Substitutions in an antibody Fv against an HPt domain

The target is an HPt domain-containing protein from Oceanospirillales. Its site is a largely helical surface mixing hydrophobic, polar and charged residues.

Target sequence: MLEEIMEDEFPELIQVYIADSDPRIKALQQALDAKDCTELRHISHSFKGASGNIAALPLADLCFKLEEEARNDSLENITSLISRIDNEYQSVRSILLSLVS

Starting Fv: VH: DVQLQESGPSLVKPSQTLSLTCSVTGDSIDDDHWSWIRKFPGNRLEYMGYVSISGFTFYNPSLKSRISITRDTSKNQYYLDLNSVTTEDTATYYCANMPGQYWGQGTLVTVSA VL: DIVLTQSPATLSVTPGNSVSLSCRASQSVDDFLHWYQQKSHESPRLLIKFASERVSGIPSRFSGSGSGTDFTLSINSVETEDFGMYFCQQYATAPITFGGGTKLEIK

Predicted starting complex, target first:
Amino acid sequence: MLEEIMEDEFPELIQVYIADSDPRIKALQQALDAKDCTELRHISHSFKGASGNIAALPLADLCFKLEEEARNDSLENITSLISRIDNEYQSVRSILLSLVS
Amino acid sequence: DVQLQESGPSLVKPSQTLSLTCSVTGDSIDDDHWSWIRKFPGNRLEYMGYVSISGFTFYNPSLKSRISITRDTSKNQYYLDLNSVTTEDTATYYCANMPGQYWGQGTLVTVSA
Amino acid sequence: DIVLTQSPATLSVTPGNSVSLSCRASQSVDDFLHWYQQKSHESPRLLIKFASERVSGIPSRFSGSGSGTDFTLSINSVETEDFGMYFCQQYATAPITFGGGTKLEIK
């Protein structure tokens, strides 16, 4: 998946993805703290699209799940989803950085 | 309601290029990632590849030298080109969104001399 | 490539009885696994995502379980419209792969 991206030589895409996505993690936690389901939905939608653009499919699907939970105002699952998204993103981020260094 | 429709030839000769179109209605192709999947005789499914929401493409390595997925956002269509086909490319071809919520009806393409 | 092995290849059942379909991955896919149903002359229909999350509109008699390498699709009280092919699909590691399918047929 991520190896396939590096065969296409997209270093600029990787750097933009990380620059945009590091703040997304913080923004998700802030929106949860504020119980702002509209903001949770918007961030997760954006993160889903960006993750699919780099073939990070597990992360994209986790973001889709968060988008659905936020649309349904189902806050009880969202804390664990955001933690799981953060963990998956850090793994993706580490791999992406190793590929461009 | 999102609807997908495959179109293209049902018969292609060996060594030619198989070209299919997926027409999408009810959603903009700018708002999702779009895939091609095929089912061989004997019910084996193969994921061929996708074009992402921003137009990046990802292909199954087994097809990488032969496959091209492109899109035309003004027509709300995306396309499959598979070069240098053989009889082993005979299959039913499906377009679908990722993660597979919406599928076209499928089109059988036979590769025969 | 991650190989998904589905068993049994064919499962004969009398309507009203319950069944379990197995999907085994050659390496861990965590819970990044989907289940599809495909009836004769129809397109695949997504039933279960994330190994256990039923898609909206799918009857509650369908359920999924498992993580890692061993996954199960269960159908409680099979109905006549449930007969057809069932496929698992993983998306944890490229390339995306499907299982070989289980045919559910009337006994």

Binder residues are marked HC (heavy chain) or LC (light chain), and unmarked residues belong to the target. Numbering is sequential along each chain, without an antibody numbering scheme. All structures and binding outcomes here were computed, with no measurements behind them.

Round 1. Consider HC p.Ser52Leu + LC p.Tyr91Leu. Predicted affinity fell sharply relative to the starting design. In CDR-H2, HC Ser52 had hydrogen-bonded to Asn53; in CDR-L3, LC Tyr91 had lain against Leu57 and Pro58 and hydrogen-bonded to Asp61. Leucine can make neither bond, but the variant could not be placed reliably, and either substitution might have been responsible.

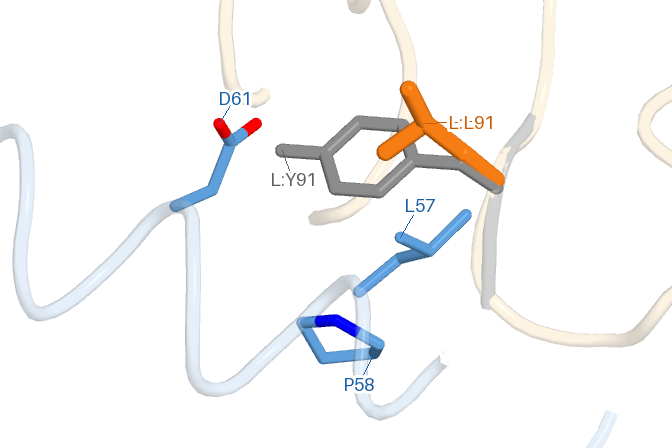
LC p.Tyr91Leu overlaid on the earlier pose near Leu57, Pro58 and Asp61, with the old side chain gray, the new orange and target residues blue. Throughout, dashed lines are the polar contacts of just the one model drawn; only those that persist from model to model count as bonds in the text.

Round 2. For the binder carrying LC p.Phe32His, predicted association was strongly disfavored. This CDR-L1 phenylalanine had covered Pro58 and Leu62. The variant's pose was uncertain, but a smaller, more polar ring probably suited that hydrophobic patch poorly.

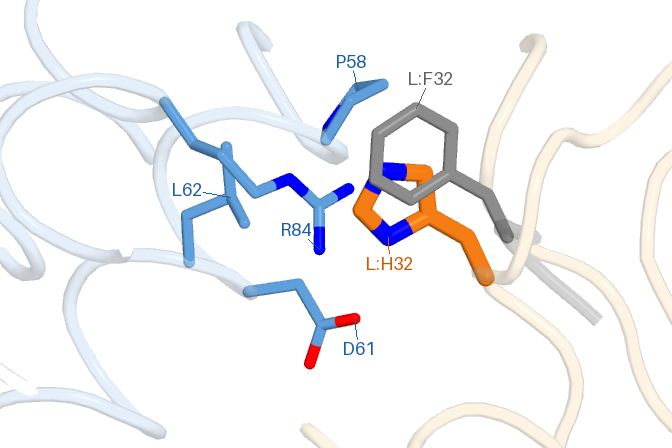
LC p.Phe32His with Pro58, Asp61, Leu62 and Arg84.

Round 3. HC p.Phe58Leu + LC p.Phe50His produced much looser predicted binding. HC Phe58 in CDR-H2 had spanned Ile5, Asn53, Ile54 and Ala55, while LC Phe50 in CDR-L2 had rested on Asp61, Leu62 and Lys65. No dependable pose emerged to show which loss mattered.

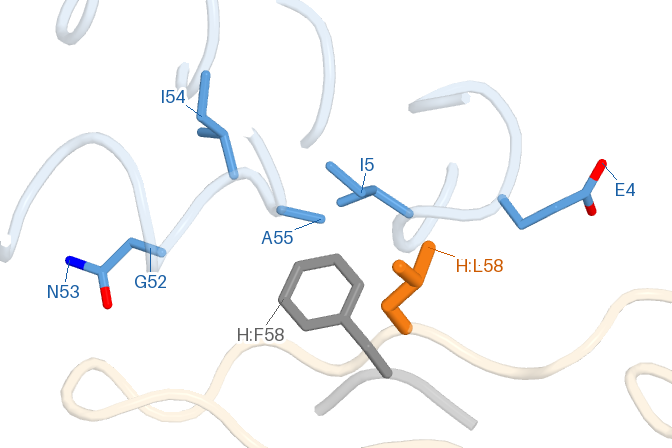
HC p.Phe58Leu with Ile5, Asn53, Ile54 and Ala55.

Round 4. The HC p.Phe56Tyr + LC p.Asp31Asn mutant was expected to bind about as well as the working design. HC Tyr56 preserved the CDR-H2 packing on Leu13 and Asn53. In CDR-L1, a hydrogen bond replaced the salt bridge to Arg84, and the framework's LC Lys49 lost its bridge to Glu68. Neither charge pair appeared essential.

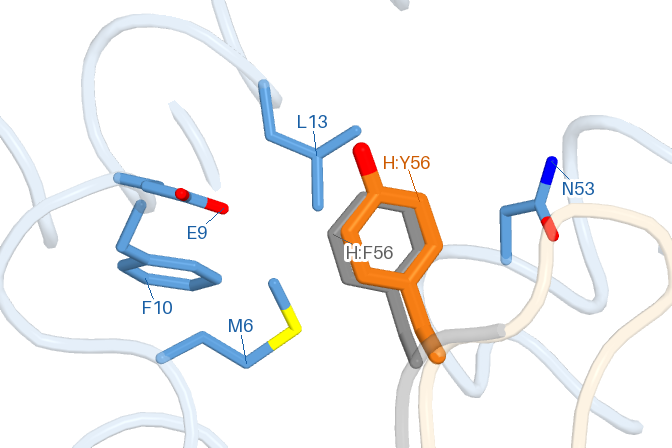
HC p.Phe56Tyr with Met6, Leu13 and Asn53.

Round 5. With HC p.Tyr50Thr + LC p.Glu53Gln, predicted affinity was greatly lowered. HC Tyr50 in CDR-H2 had hydrogen-bonded to the Gly52 backbone and contacted Ala55 and Leu57; LC Glu53 in CDR-L2 had paired with Lys65, close to the like-charged Glu68. Threonine lacks the reach and glutamine the charge, though an unreliable pose left the cause open.

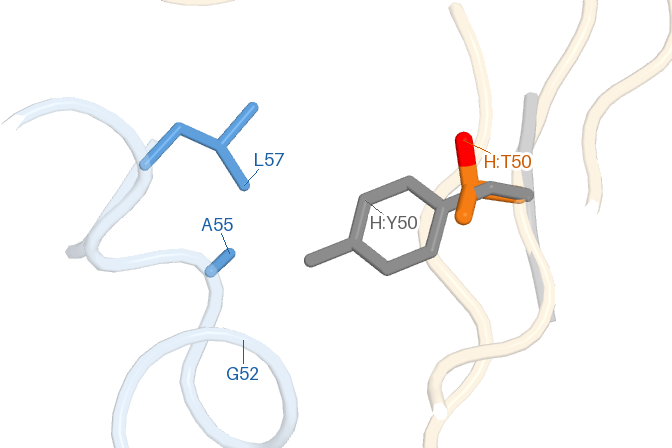
HC p.Tyr50Thr overlaid on the earlier pose near Gly52, Ala55 and Leu57.

Round 6. For HC p.His33Phe + HC p.Phe58Ile, modelled association was on par with the working design. In CDR-H1, HC Phe33 added Lys48 to the histidine's contacts with Gly49 and Gly52. HC Ile58 retained Ile5 and Ala55 but gave up Asn53 and Ile54, so a gain may have offset a loss.

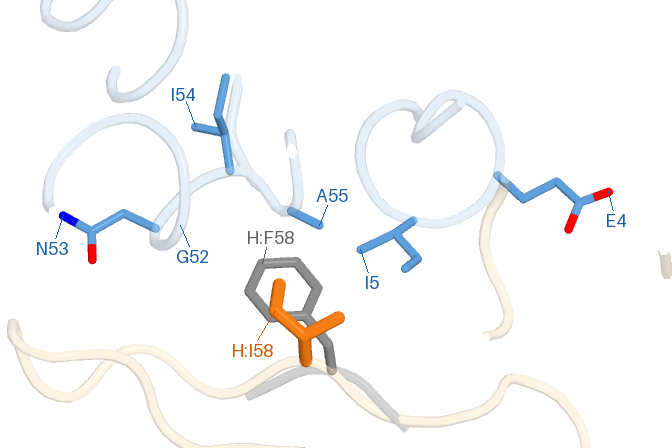
HC p.Phe58Ile with Ile5, Asn53, Ile54 and Ala55.

Round 7. LC p.Ala94Phe produced tighter predicted binding and entered the working design. Both old and new CDR-L3 side chains touched Met1, while HC Phe56 and HC Phe58 now reached Met6. The larger ring may have helped seat the target's hydrophobic N-terminal segment.

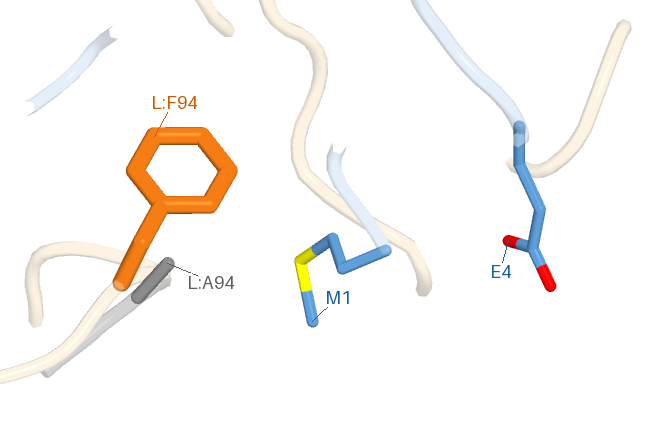
LC p.Ala94Phe with Met1 and Glu4.

Round 8. The HC p.Pro99Arg + LC p.Ala92Arg mutant was expected to bind more avidly, and both substitutions were kept. In CDR-H3, HC Arg99 contacted Phe64 as proline had. In CDR-L3, where alanine had only grazed Pro58, LC Arg92 packed against it and formed a salt bridge with Glu88. That bridge was a plausible contributor, although neither arginine was tested alone.

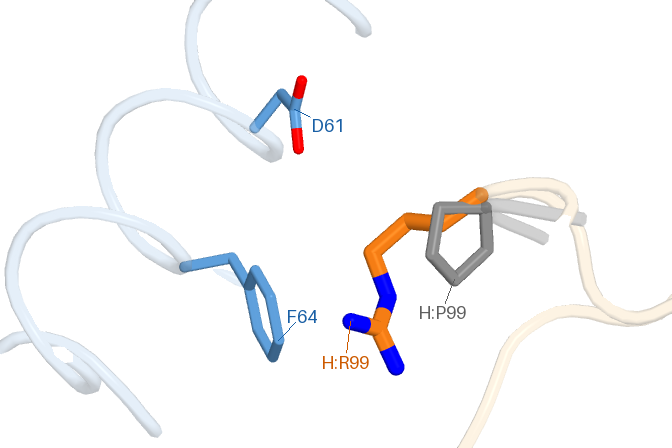
HC p.Pro99Arg with Asp61 and Phe64.

Round 9. Consider LC p.Phe32Glu. Predicted affinity dropped far below that of the working design. Glutamate kept the Pro58 contact but lost Leu62 and brought a negative charge beside Asp61. LC Tyr91 also lost its hydrogen bond to Asp61, although LC His34 gained one. Repulsion and poorer hydrophobic cover probably both contributed.

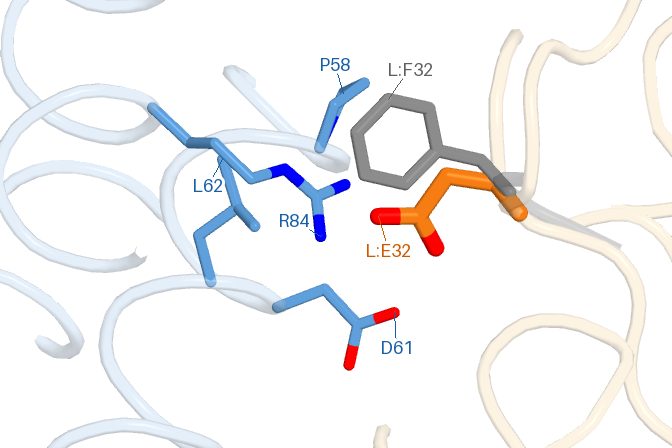
LC p.Phe32Glu with Pro58, Asp61 and Leu62.

Round 10. For the binder carrying HC p.His33Phe + HC p.Met98Gln, predicted association was favored, and this became the working design. HC Phe33 extended beyond Gly49 and Gly52 to Lys48 and Ala60; glycines leave a helix surface open to a flat ring. In CDR-H3, HC Gln98 preserved methionine's contact with Leu57, and elsewhere HC Phe58 picked up Leu2. Broader packing may explain the gain, but neither substitution was isolated.

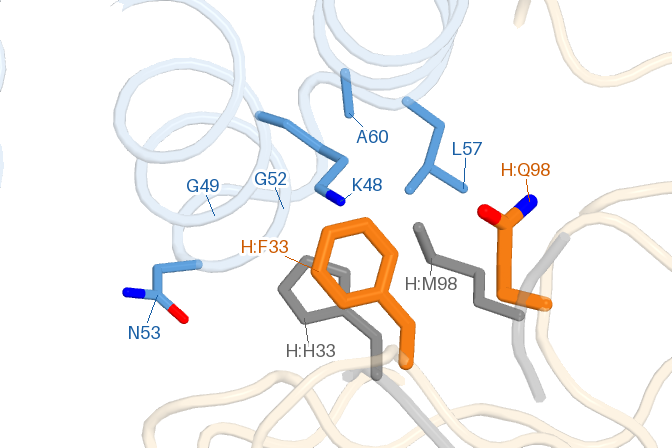
HC p.His33Phe + HC p.Met98Gln with Lys48, Gly49, Gly52, Leu57 and Ala60.

Round 11. HC p.Ser52Gly produced looser predicted binding. Serine's hydrogen bond to Asn53 disappeared, glycine scarcely touched that residue, and HC Phe33 lost Ala60. A new backbone bond from HC Ile53 to Asn53 apparently did not compensate.

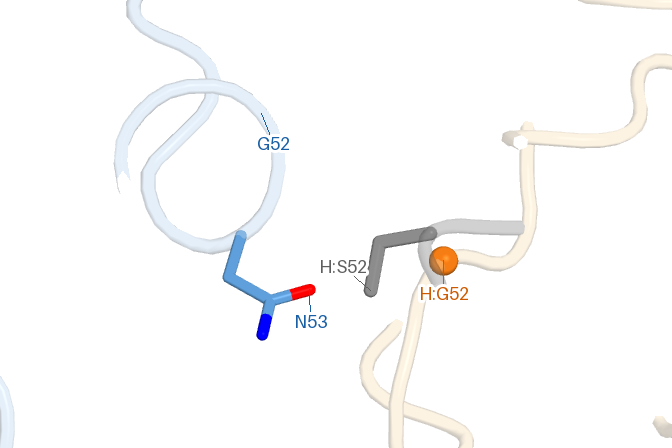
HC p.Ser52Gly with Gly52 and Asn53.

Round 12. The HC p.Phe58Ile + LC p.Tyr91Phe mutant was expected to bind much as the working design did. HC Ile58 held only Ile5 and Ala55, losing Leu2, Asn53 and Ile54. LC Phe91 kept tyrosine's packing without its hydrogen bond to Asp61. HC Gln98 now bonded to Asp61, perhaps standing in for the hydroxyl.

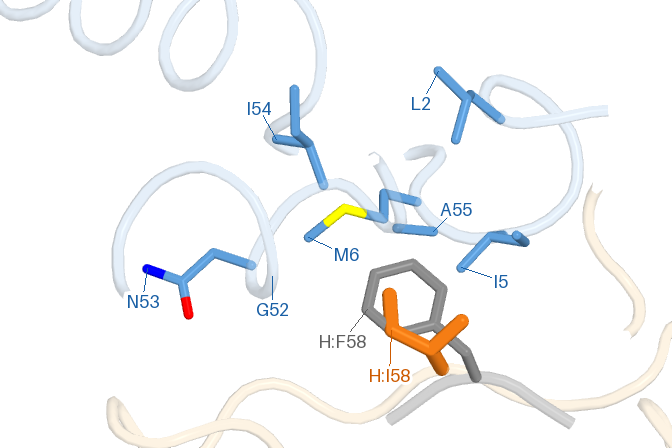
HC p.Phe58Ile with Leu2, Ile5, Asn53, Ile54 and Ala55.

Round 13. With HC p.Arg99Thr + LC p.Arg92Ser, computed affinity fell steeply. HC Thr99 still contacted Phe64, but LC Ser92 lost the Glu88 salt bridge and only brushed Pro58. Contacts with Leu2 and Met6 also went. This pointed toward LC Arg92 as the more useful arginine, without proving it.

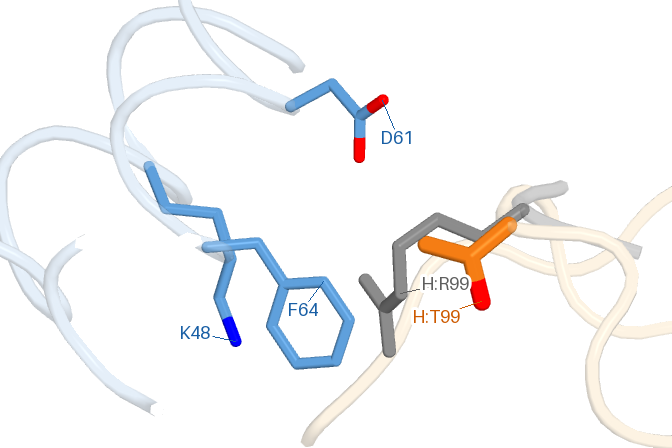
HC p.Arg99Thr with Lys48, Asp61 and Phe64.

Round 14. For HC p.Ile53Met + HC p.Gln101Glu, predicted association was essentially unchanged. In CDR-H2, isoleucine had skimmed Gly49 and Asn53, and methionine added only glancing contacts with His45 and Lys48. In CDR-H3, HC Glu101 grazed Phe64, where glutamine had made no lasting contact. Both positions seemed peripheral.

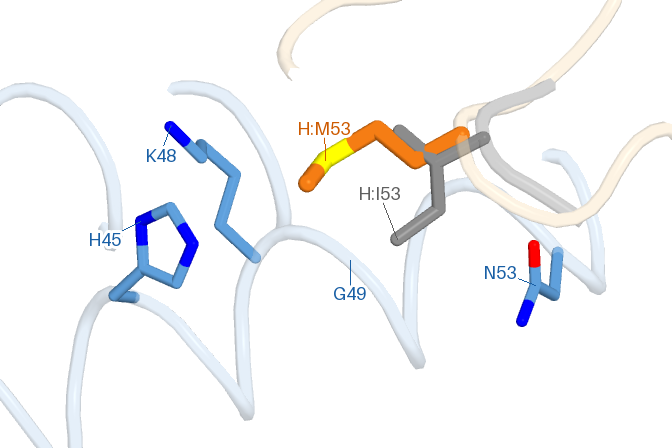
HC p.Ile53Met with His45, Lys48, Gly49 and Asn53.

Round 15. HC p.Ser52Glu + LC p.Phe32Gly produced far looser predicted binding. HC Glu52 lay against Gly52 and Asn53 without serine's hydrogen bond, and HC Ser54 lost its own bonds to Asn53. LC Gly32 left Pro58 and Leu62 untouched. Both positions had been sensitive on their own, so either could have contributed.

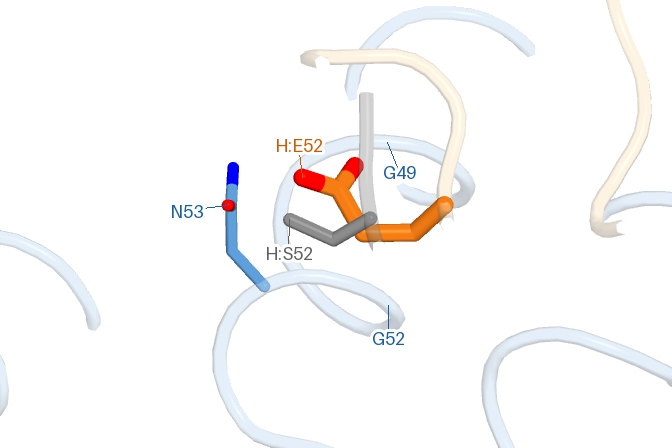
HC p.Ser52Glu with Gly49, Gly52 and Asn53.

Round 16. The HC p.Ile53Met + LC p.Tyr91Phe mutant was expected to match the working design. HC Met53 now packed against His45, Lys48 and Gly49, without evident net benefit. LC Phe91 lost Leu57 and the hydroxyl's bond but stayed against Pro58 and Asp61, while HC Gln98 again bonded to Asp61.

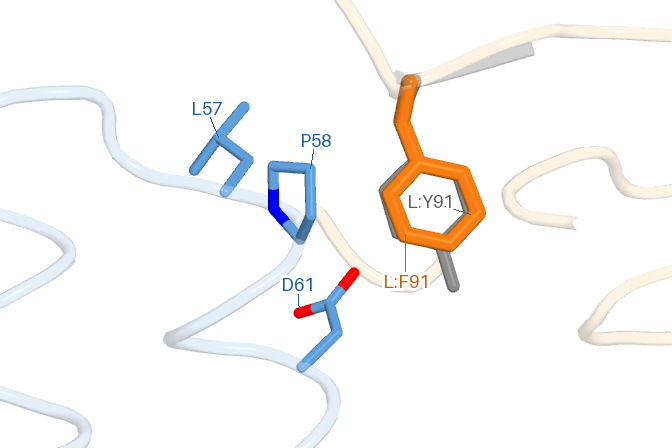
LC p.Tyr91Phe with Leu57, Pro58 and Asp61.

Round 17. Consider HC p.Phe33Leu + LC p.Tyr91Asp. Predicted affinity was markedly lowered. HC Leu33 retained only Gly52 from the ring's footprint. LC Asp91 gave up tyrosine's packing and hydrogen bond and placed a like charge near Asp61. Lost surface and repulsion were both plausible causes.

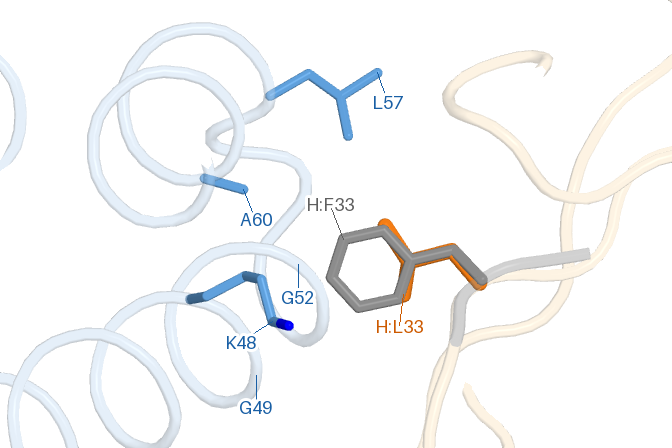
HC p.Phe33Leu with Lys48, Gly49, Gly52 and Ala60.

Round 18. For the binder carrying HC p.Gln98Gly, predicted association was disfavored. Glycine lost the Leu57 contact that methionine and glutamine had both made, and HC Phe33 no longer reached Gly49 or Ala60. A long side chain here probably both covered Leu57 and supported that ring.

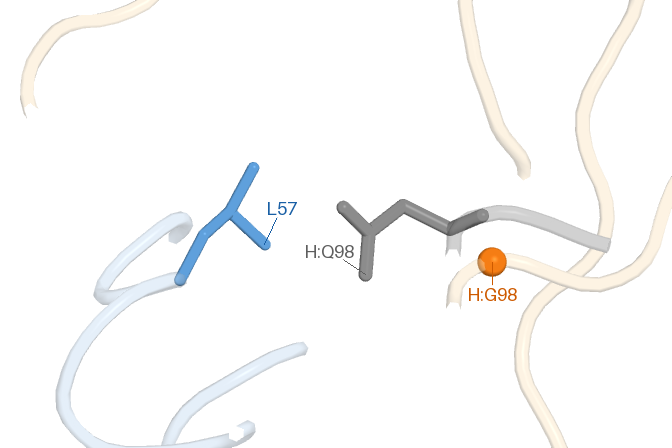
HC p.Gln98Gly with Leu57.

The best design was that of round 10, carrying HC p.His33Phe + HC p.Met98Gln + HC p.Pro99Arg + LC p.Ala92Arg + LC p.Ala94Phe. It was predicted to bind far better than the start, with a confidently modelled interface.

Final Fv: VH: DVQLQESGPSLVKPSQTLSLTCSVTGDSIDDDFWSWIRKFPGNRLEYMGYVSISGFTFYNPSLKSRISITRDTSKNQYYLDLNSVTTEDTATYYCANQRGQYWGQGTLVTVSA VL: DIVLTQSPATLSVTPGNSVSLSCRASQSVDDFLHWYQQKSHESPRLLIKFASERVSGIPSRFSGSGSGTDFTLSINSVETEDFGMYFCQQYRTFPITFGGGTKLEIK

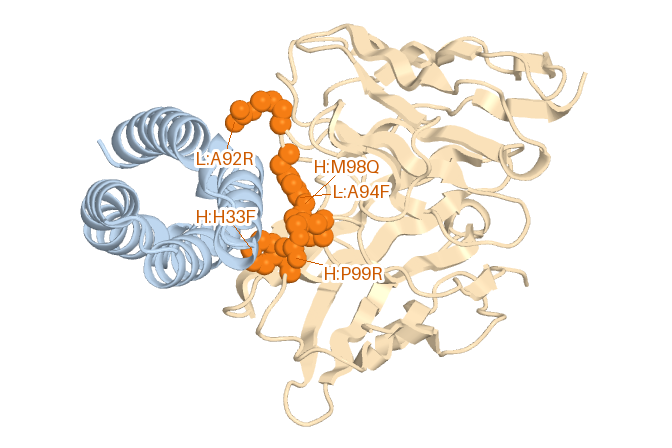
The final complex, with the target pale blue, the binder pale orange and side chains differing from the start as orange spheres.

For this target, the predictions favored aromatic cover of the helical surface: phenylalanine at LC 32 over Pro58 and Leu62, phenylalanine at HC 33 over Gly49 and Gly52, and tyrosine or phenylalanine at LC 91 beside Pro58 and Asp61. They also favored serine at HC 52 to bond with Asn53, a long side chain at HC 98 against Leu57, and the arginine pair, with LC Arg92 reaching Glu88. LC Phe94 helped, perhaps indirectly, since its Met1 contact was not evident in the final model.

HC Tyr50, LC Phe50 and LC Glu53 seemed worth keeping, though each was changed only alongside another residue. HC 53, HC 56, HC 101 and LC 31 tolerated the substitutions tried, and HC 58 accepted isoleucine in combination. The predictions argued against acidic side chains near Asp61, polar replacements for LC Phe32, and glycine where a side chain had engaged Asn53 or Leu57.